Designing a minibinder against SigW

The target is the RNA polymerase sigma factor SigW from unclassified Elusimicrobiota.

Target sequence: MAEAETELVQSCLGGDNSAFAGLLELYQDRIYSFALRLLKDPVAAEEAAQEAFVKAFRGLSSYNKAYPFSSWLFRIAHNACMDALRAGNRTVSLDGEDFPDLPDLSAGVETKVSESLDSEHIEAMLASLPPIYSEVLLLAYRENMGPAEIAVVIGAPEGTVKARLYRARELVKVKLYRGGGATV

Starting binder sequence: MDDFSEEQLEELRKNIKEYFRAFRKYREFSRRFGGSRRFHRLFFRFIASALSRIASTMARLQQ

Co-folded model of the target and the binder:
Amino acid sequence: MAEAETELVQSCLGGDNSAFAGLLELYQDRIYSFALRLLKDPVAAEEAAQEAFVKAFRGLSSYNKAYPFSSWLFRIAHNACMDALRAGNRTVSLDGEDFPDLPDLSAGVETKVSESLDSEHIEAMLASLPPIYSEVLLLAYRENMGPAEIAVVIGAPEGTVKARLYRARELVKVKLYRGGGATV
Amino acid sequence: MDDFSEEQLEELRKNIKEYFRAFRKYREFSRRFGGSRRFHRLFFRFIASALSRIASTMARLQQ
């Protein structure tokens, strides 16, 4: 997986535009899922993912090889999502630290979750979180990014990312414990 | 990459859009059939074939 990604990236940087199809295949679900967590609208998420790939392919010459390609691509995707939110006349907190958490009412809601969790149950749980939490969880656990990388991707201070990750993990634990005892 | 003409760029956008349309259908069918391994393999091969045709078209546009 990492070797195939490295080879595809190097081929694209070397001018082999056919390697872009390989990068698209490798990243399209990962980028779409990220956009869906931010936009919560499948149509908008697909459009933002498409635009992110167009921008990435146009801007590939400006990619700095000193940094992970995935971090660079996800930053482009994050920016495309923010553009989509602005086009919809919605405002999203840029630092997220002042964004109020909704009260966690899980104590008043009893949910049973199957012992054998699948990707649909994980997706539903992530969709139930505010975007500022679901995006950092996705980047941390699906993309294996540390807080410093996530900070670059979403344009937030590293301390803010650490705080969001901590709070997001606590929210997930509460939901899984009450939903059937499975842990994250 | 900066060498793409506007026409080549629009062809790229069209190919990417068509790929995402096919992937959206794959995801929808995957949910309906709930993890049937036979259906996943057939549909995945279909998508991979579509990607291969797009890659060939893009390579020709570079020449």

All structures and outcomes here are computed predictions, and none has been checked by experiment.

Does Arg27Tyr, which replaces an arginine in the binder's first helix that rests against the target's Tyr32, weaken the interaction? Yes, the predicted interaction is weaker, and the starting sequence remains the working design. The mutant cannot be placed reliably on the target, so its contacts are unknown. The site may prefer a flexible, positive side chain to a neutral ring.

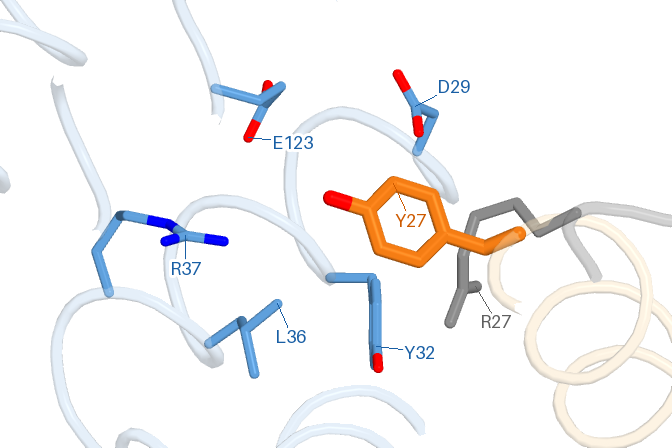
Arg27Tyr, with the old side chain in gray, the new one in orange, and target residues including Asp29 and Tyr32 in blue. Dashes in these pictures mark polar contacts in a single prediction; the text follows the consensus of the predictions, so the two can differ.

Which way does affinity move with Leu12Arg, at a first-helix leucine that touches the target's Phe57? Sharply downward, in the prediction, so Leu12 stays. No dependable binding arrangement emerges. A likely reason is that a charged group is costly to bury where leucine offers the aromatic ring a nonpolar partner.

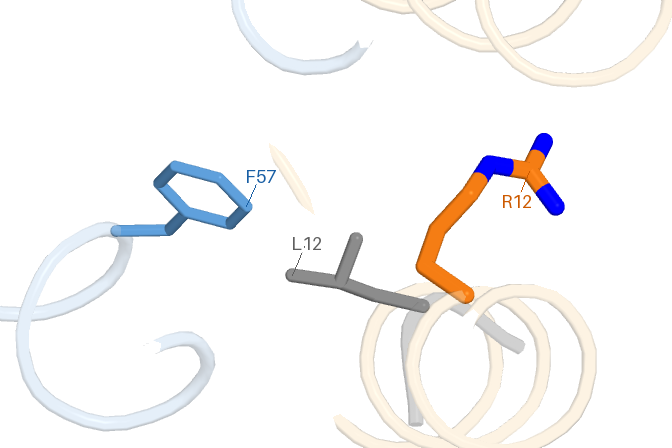
Leu12Arg laid onto the earlier design's pose, beside the target's Phe57.

Met1Ile alters a binder loop residue with no lasting target contact, and Arg13Tyr replaces a first-helix arginine lying against the target's Val54, near the like charge of its Arg58. Is this double mutant a stronger or weaker binder than the working design? Weaker, as modelled, and neither change is kept. Its position on the target is uncertain. Removing a possible repulsion brings no net benefit here, though the two changes cannot be judged separately.

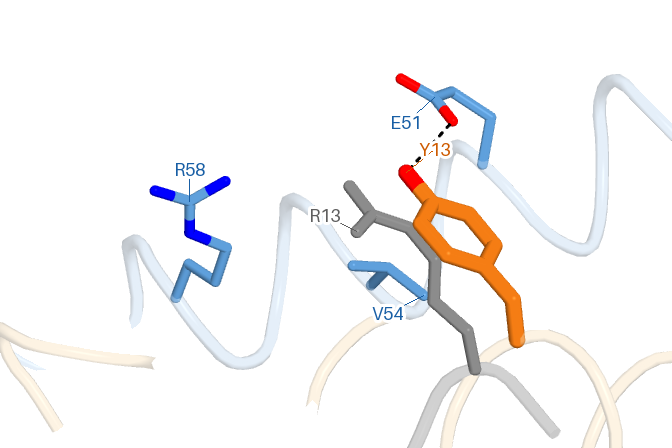
Arg13Tyr with the target's Glu51, Val54 and Arg58.

Does Met58Leu, at a second-helix methionine that has no consistent partner on the target, weaken the interaction? No, the interaction is predicted to tighten, and this mutant becomes the working design. Leu58 nestles among the target's Asn17, Ser18, Phe20, Ala21 and Phe57. Branched and less flexible than methionine, leucine probably fits this partly hydrophobic patch while giving up less freedom of movement.

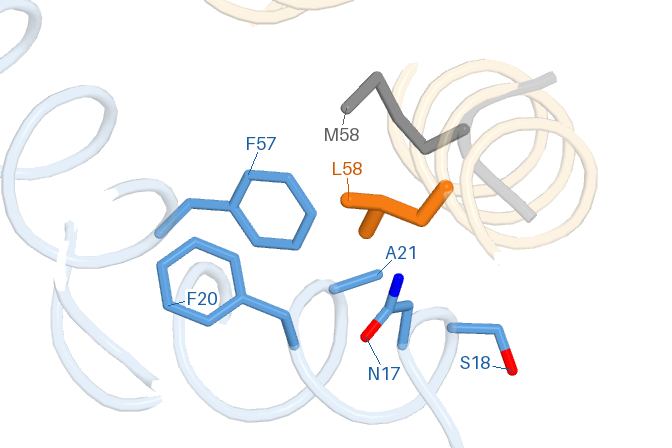
Met58Leu, with the old binder laid onto the new pose, among the target's Asn17, Ser18, Phe20, Ala21 and Phe57.

In which direction does affinity move with Leu51Ala, which shortens a second-helix side chain touching the target's Ala21 and Glu25? Computed affinity goes down, and Leu51 is retained. Alanine only grazes Ala21, and the binder shifts: its Ile16 gains the target's Phe53, Val54 and Phe57, while its Phe4 loses Phe57 and its Leu58 loses Ser18 and Ala21. The bulk of Leu51 seems to help seat the second helix.

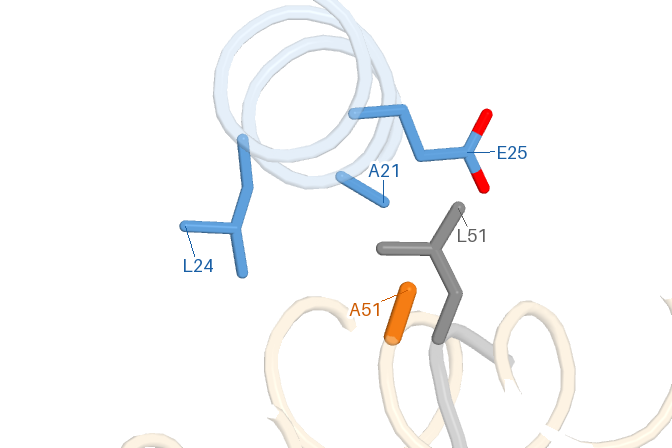
Leu51Ala with the target's Ala21, Leu24 and Glu25.

Is the Leu61Ile mutant, altered at a loop residue that leans on the target's Phe57, a stronger or weaker binder? Neither; it is predicted to be about on par with the working design, which keeps Leu61. Isoleucine still touches Phe57, and its backbone hydrogen bonds to the target's Asn17. The binder's Phe4 picks up the target's Arg58, while its Gln62 loses a hydrogen bond to the target's Gly15. Either nonpolar side chain appears to serve.

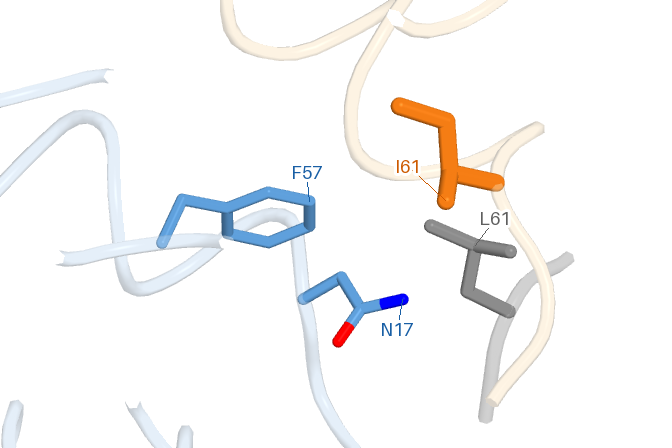
Leu61Ile with the target's Asn17 and Phe57.

The binder's loop residue Gln62 hydrogen bonds to the backbone of the target's Gly15 and touches its Asp16 and Asn17. Does Gln62Ser weaken the interaction? No, the modelled interaction is essentially unaffected, and the change is not adopted. Serine bonds to the backbones of Gly15 and Asn17 and to the Asn17 side chain. Such bonds may add little because they replace similar ones with water.

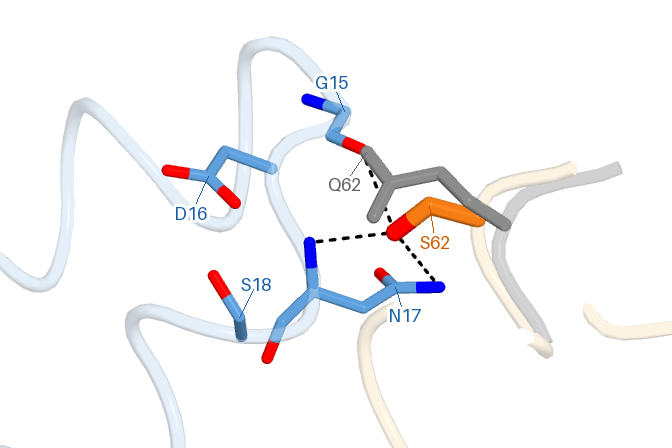
Gln62Ser with the target's Gly15, Asp16, Asn17 and Ser18.

Where does affinity go with Arg24Glu, at a first-helix arginine that forms a salt bridge with the target's Glu46? It is predicted to fall steeply, so Arg24 stays. The new glutamate merely brushes the target's Tyr32. The binder's Arg27 gains a hydrogen bond to the target's Gln28 and a salt bridge with its Asp29, but these do not compensate. Reversing the charge probably turns attraction to Glu46 into repulsion.

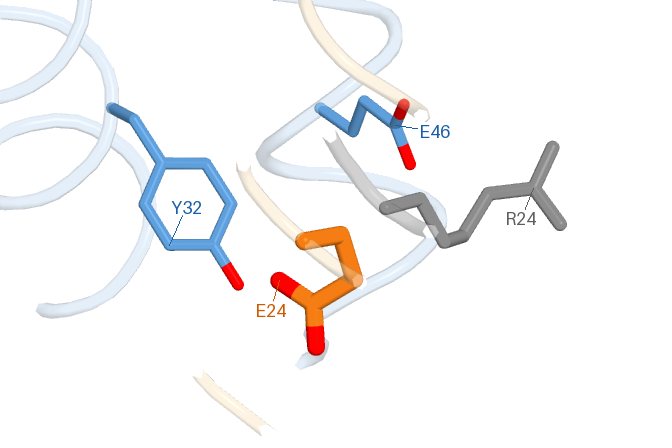
Arg24Glu with the target's Tyr32 and Glu46.

In the binder's first helix, Leu12 meets the target's Phe57 and Ile16 meets the target's Gln50. Is a mutant with Leu12Tyr and Ile16Ala stronger or weaker than the working design? Much weaker, by prediction, and both changes are dropped. There is no trustworthy pose to inspect. Tyrosine might crowd Phe57 and alanine might leave a cavity, but either or both could be responsible.

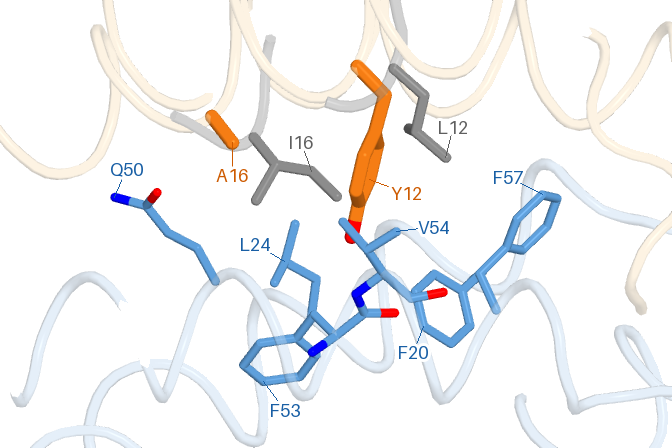
Leu12Tyr and Ile16Ala laid onto the earlier design's pose, with target residues including Gln50, Phe53, Val54 and Phe57.

On that same helix, Tyr19 touches the target's Leu24 and Gln28, and Phe20 sits among the target's Gln28, Glu46, Ala49, Gln50 and Phe53. Do Tyr19His and Phe20Leu together weaken the interaction? Yes, the computed loss is large, and both original residues stay. Histidine keeps Leu24 and hydrogen bonds to Gln28, while leucine no longer reaches Gln28 or Glu46. The binder's Ile16, Arg21 and Phe23 gain contacts, and its Leu51 loses the target's Ala21. The smaller side chains probably fill this region less well, though neither is tested alone.

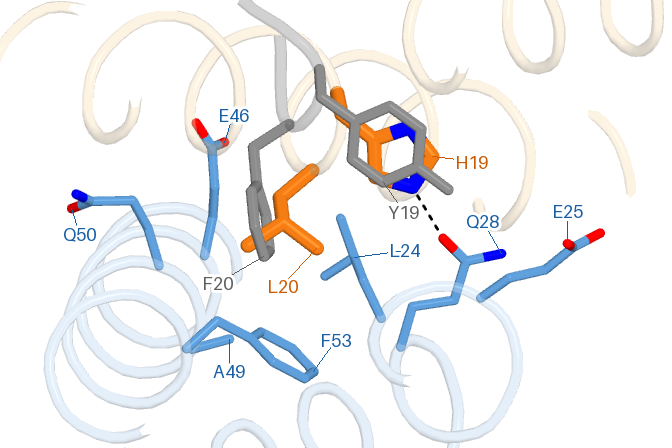
Tyr19His and Phe20Leu with target residues including Leu24, Gln28, Ala49, Gln50 and Phe53.

Which way does affinity move with Phe20Ser, which removes the binder's ring from between the target's Gln28, Glu46, Ala49, Gln50 and Phe53? Far downward, as predicted by the modelling, and the working design is unchanged. The mutant finds no well-defined placement. Small, polar serine presumably leaves empty the space that the ring fills.

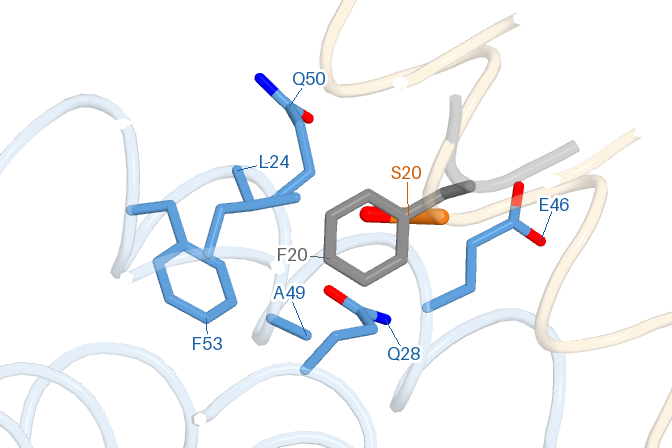
Phe20Ser with the target's Leu24, Gln28, Glu46, Ala49, Gln50 and Phe53.

Is the Phe20Glu mutant, with an acid replacing that ring in the same pocket, a stronger or weaker binder? It is expected to be far weaker, and phenylalanine stays. Again the bound arrangement is uncertain. A negative charge near the target's Glu46 may add a penalty, but the simplest reading of the leucine, serine and glutamate mutants together is that this pocket favors a large aromatic side chain.

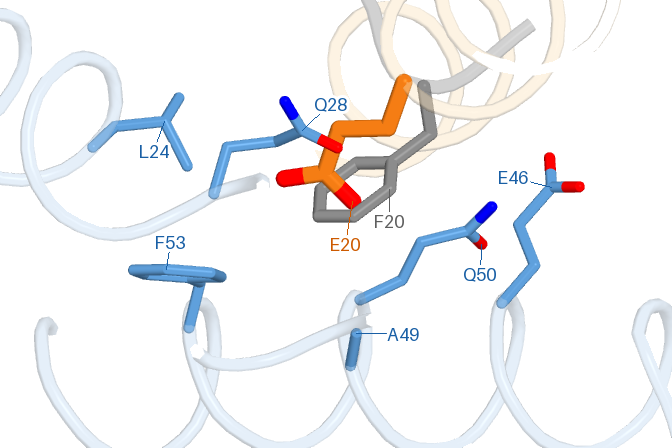
Phe20Glu laid onto the earlier design's pose, with target residues including Glu46, Ala49, Gln50 and Phe53.

The binder's Leu58 contacts the target's Asn17, Ser18, Phe20, Ala21 and Phe57, and its Leu61 shares Phe57. Does combining Leu58Phe with Leu61Glu weaken the interaction? Yes, predicted binding is much weaker, so both leucines remain. Phe58 loses Ser18 and Ala21, and Glu61 has no stable partner. The binder shifts, with its Phe4 moving from the target's Phe57 to Arg58. The ring may be too bulky, the acid may be a poor neighbor for Phe57, or both.

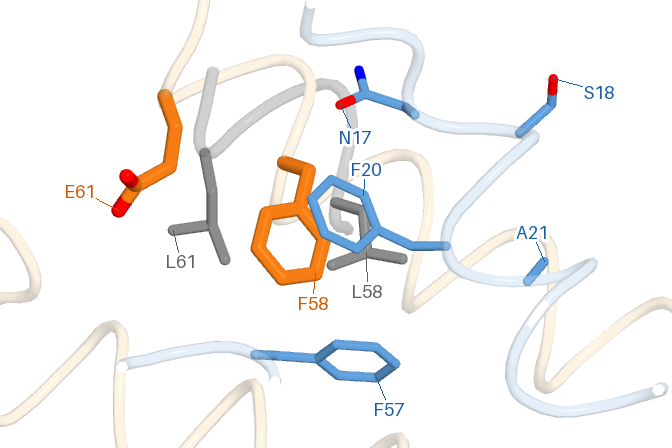
Leu58Phe and Leu61Glu with the target's Asn17, Ser18, Phe20, Ala21 and Phe57.

In the binder's second helix, Leu51 lies against the target's Ala21 and Glu25, while Ala59 only skims the target's Ser18. Where does affinity move with Leu51Ala plus Ala59Leu? Steeply downward in the prediction, and the pair is discarded. Ala51 touches Ala21, and Leu59 hardly reaches the target's Asn17. The binder moves, and its Leu58 and Leu61 lose contacts. Leu51Ala alone has a smaller predicted cost, so bulk at position 59 seems to add harm in this setting.

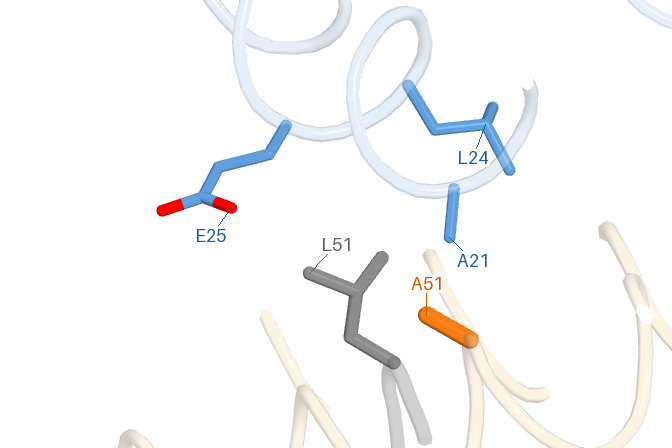
Leu51Ala in the double mutant, with the target's Ala21, Leu24 and Glu25.

Is the Ile54Val mutant, changed at a second-helix residue touching the target's Leu24, stronger or weaker than the working design? Stronger, as computed, and the change is carried forward alongside Met58Leu. Valine touches the same Leu24, so the contacts do not explain the gain. Perhaps having one carbon fewer allows an easier fit.

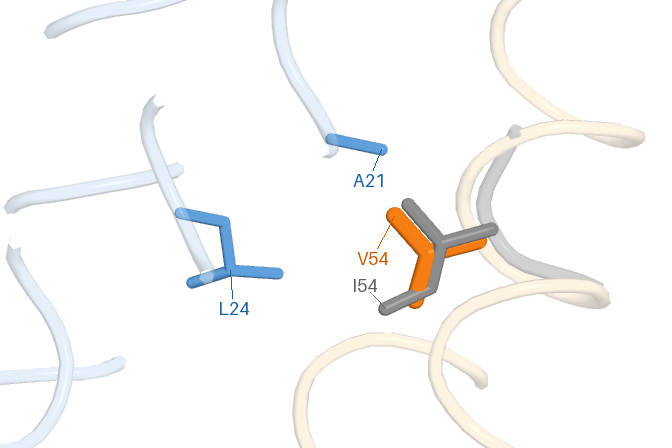
Ile54Val with the target's Ala21 and Leu24.

Does Tyr19Glu, at the first-helix tyrosine resting on the target's Leu24 and Gln28, weaken the interaction? Yes, the modelled interaction weakens greatly, and Tyr19 is kept. Glutamate reaches both residues, and contacts even appear elsewhere, including a salt bridge from the binder's Arg27 to the target's Asp29. Contacts alone therefore do not account for the loss. An acid probably covers Leu24 less well than a broad ring and may be repelled by the target's nearby Glu25.

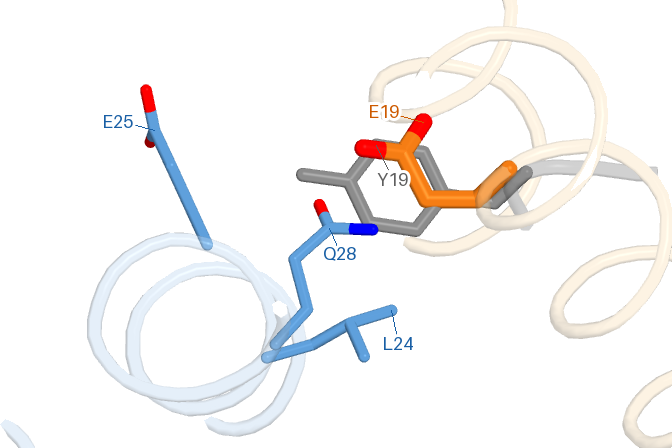
Tyr19Glu with the target's Leu24, Glu25 and Gln28.

In the binder's first helix, Phe23 touches the target's Gln28, while Lys25 has no persistent target contact. Which direction does affinity take with Phe23Val and Lys25Asn? Upward, by prediction, and both changes enter the working design. Val23 still touches Gln28, and Asn25 stays out of the interface. The contacts offer no clear reason for the gain, and neither change can be credited alone.

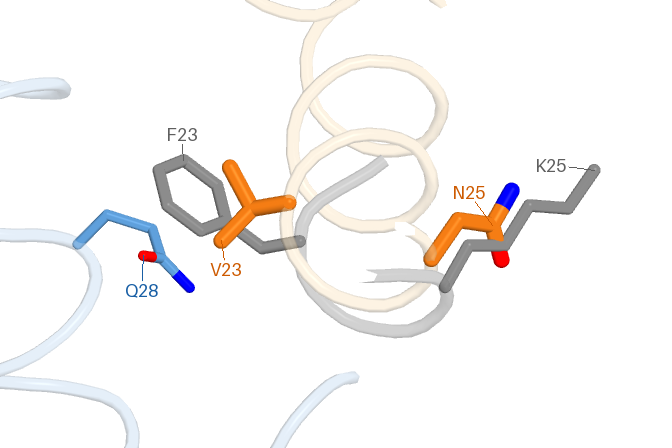
Phe23Val and Lys25Asn with the target's Gln28.

The best design overall carries Phe23Val, Lys25Asn, Ile54Val and Met58Leu, and is predicted to bind far better than the starting one.

Final binder sequence: MDDFSEEQLEELRKNIKEYFRAVRNYREFSRRFGGSRRFHRLFFRFIASALSRVASTLARLQQ

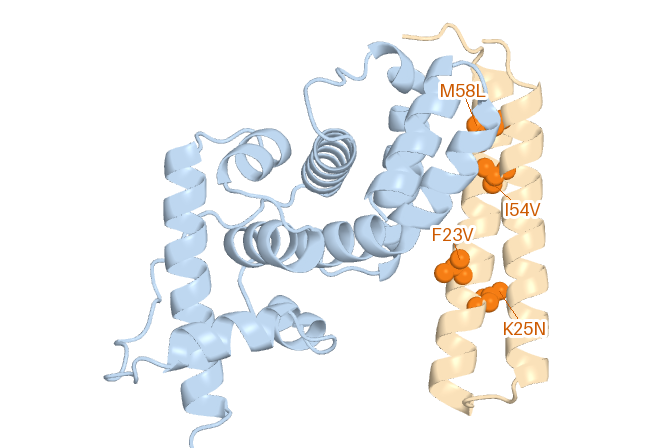
The whole final complex, with the target in pale blue, the binder in pale orange, and side chains that differ from the start as orange spheres.

What does this target want from a binder? On the binder's first helix, the predictions favor two aromatic residues: Phe20 in the pocket around the target's Ala49, Gln50 and Phe53, and Tyr19 over the target's Leu24 and Gln28. They also favor a positive Arg24 opposite the target's Glu46 and a nonpolar Leu12 against its Phe57. Keeping the binder's Arg27 is supported too, as is keeping Arg13 and Ile16, though those two are changed only in double mutants. Position 23 needs no ring, at least alongside Asn25.

On the binder's second helix and the loop beyond, the predictions favor aliphatic side chains of the appropriate size: Leu51 against the target's Ala21 and Glu25, Val54 on its Leu24, Leu58 between its Asn17 and Phe57, and leucine or isoleucine at 61. Glutamine and serine do about equally well at 62.

The predictions disfavor charge at binder position 12, acids at 19, 20 and 24, smaller side chains at 20 and 51, and the pairing of Phe58 with Glu61. New contacts elsewhere repeatedly fail to offset such changes, so the favored course is to preserve the aromatic core and the Arg24 salt bridge while adjusting the fit of the nonpolar residues around them.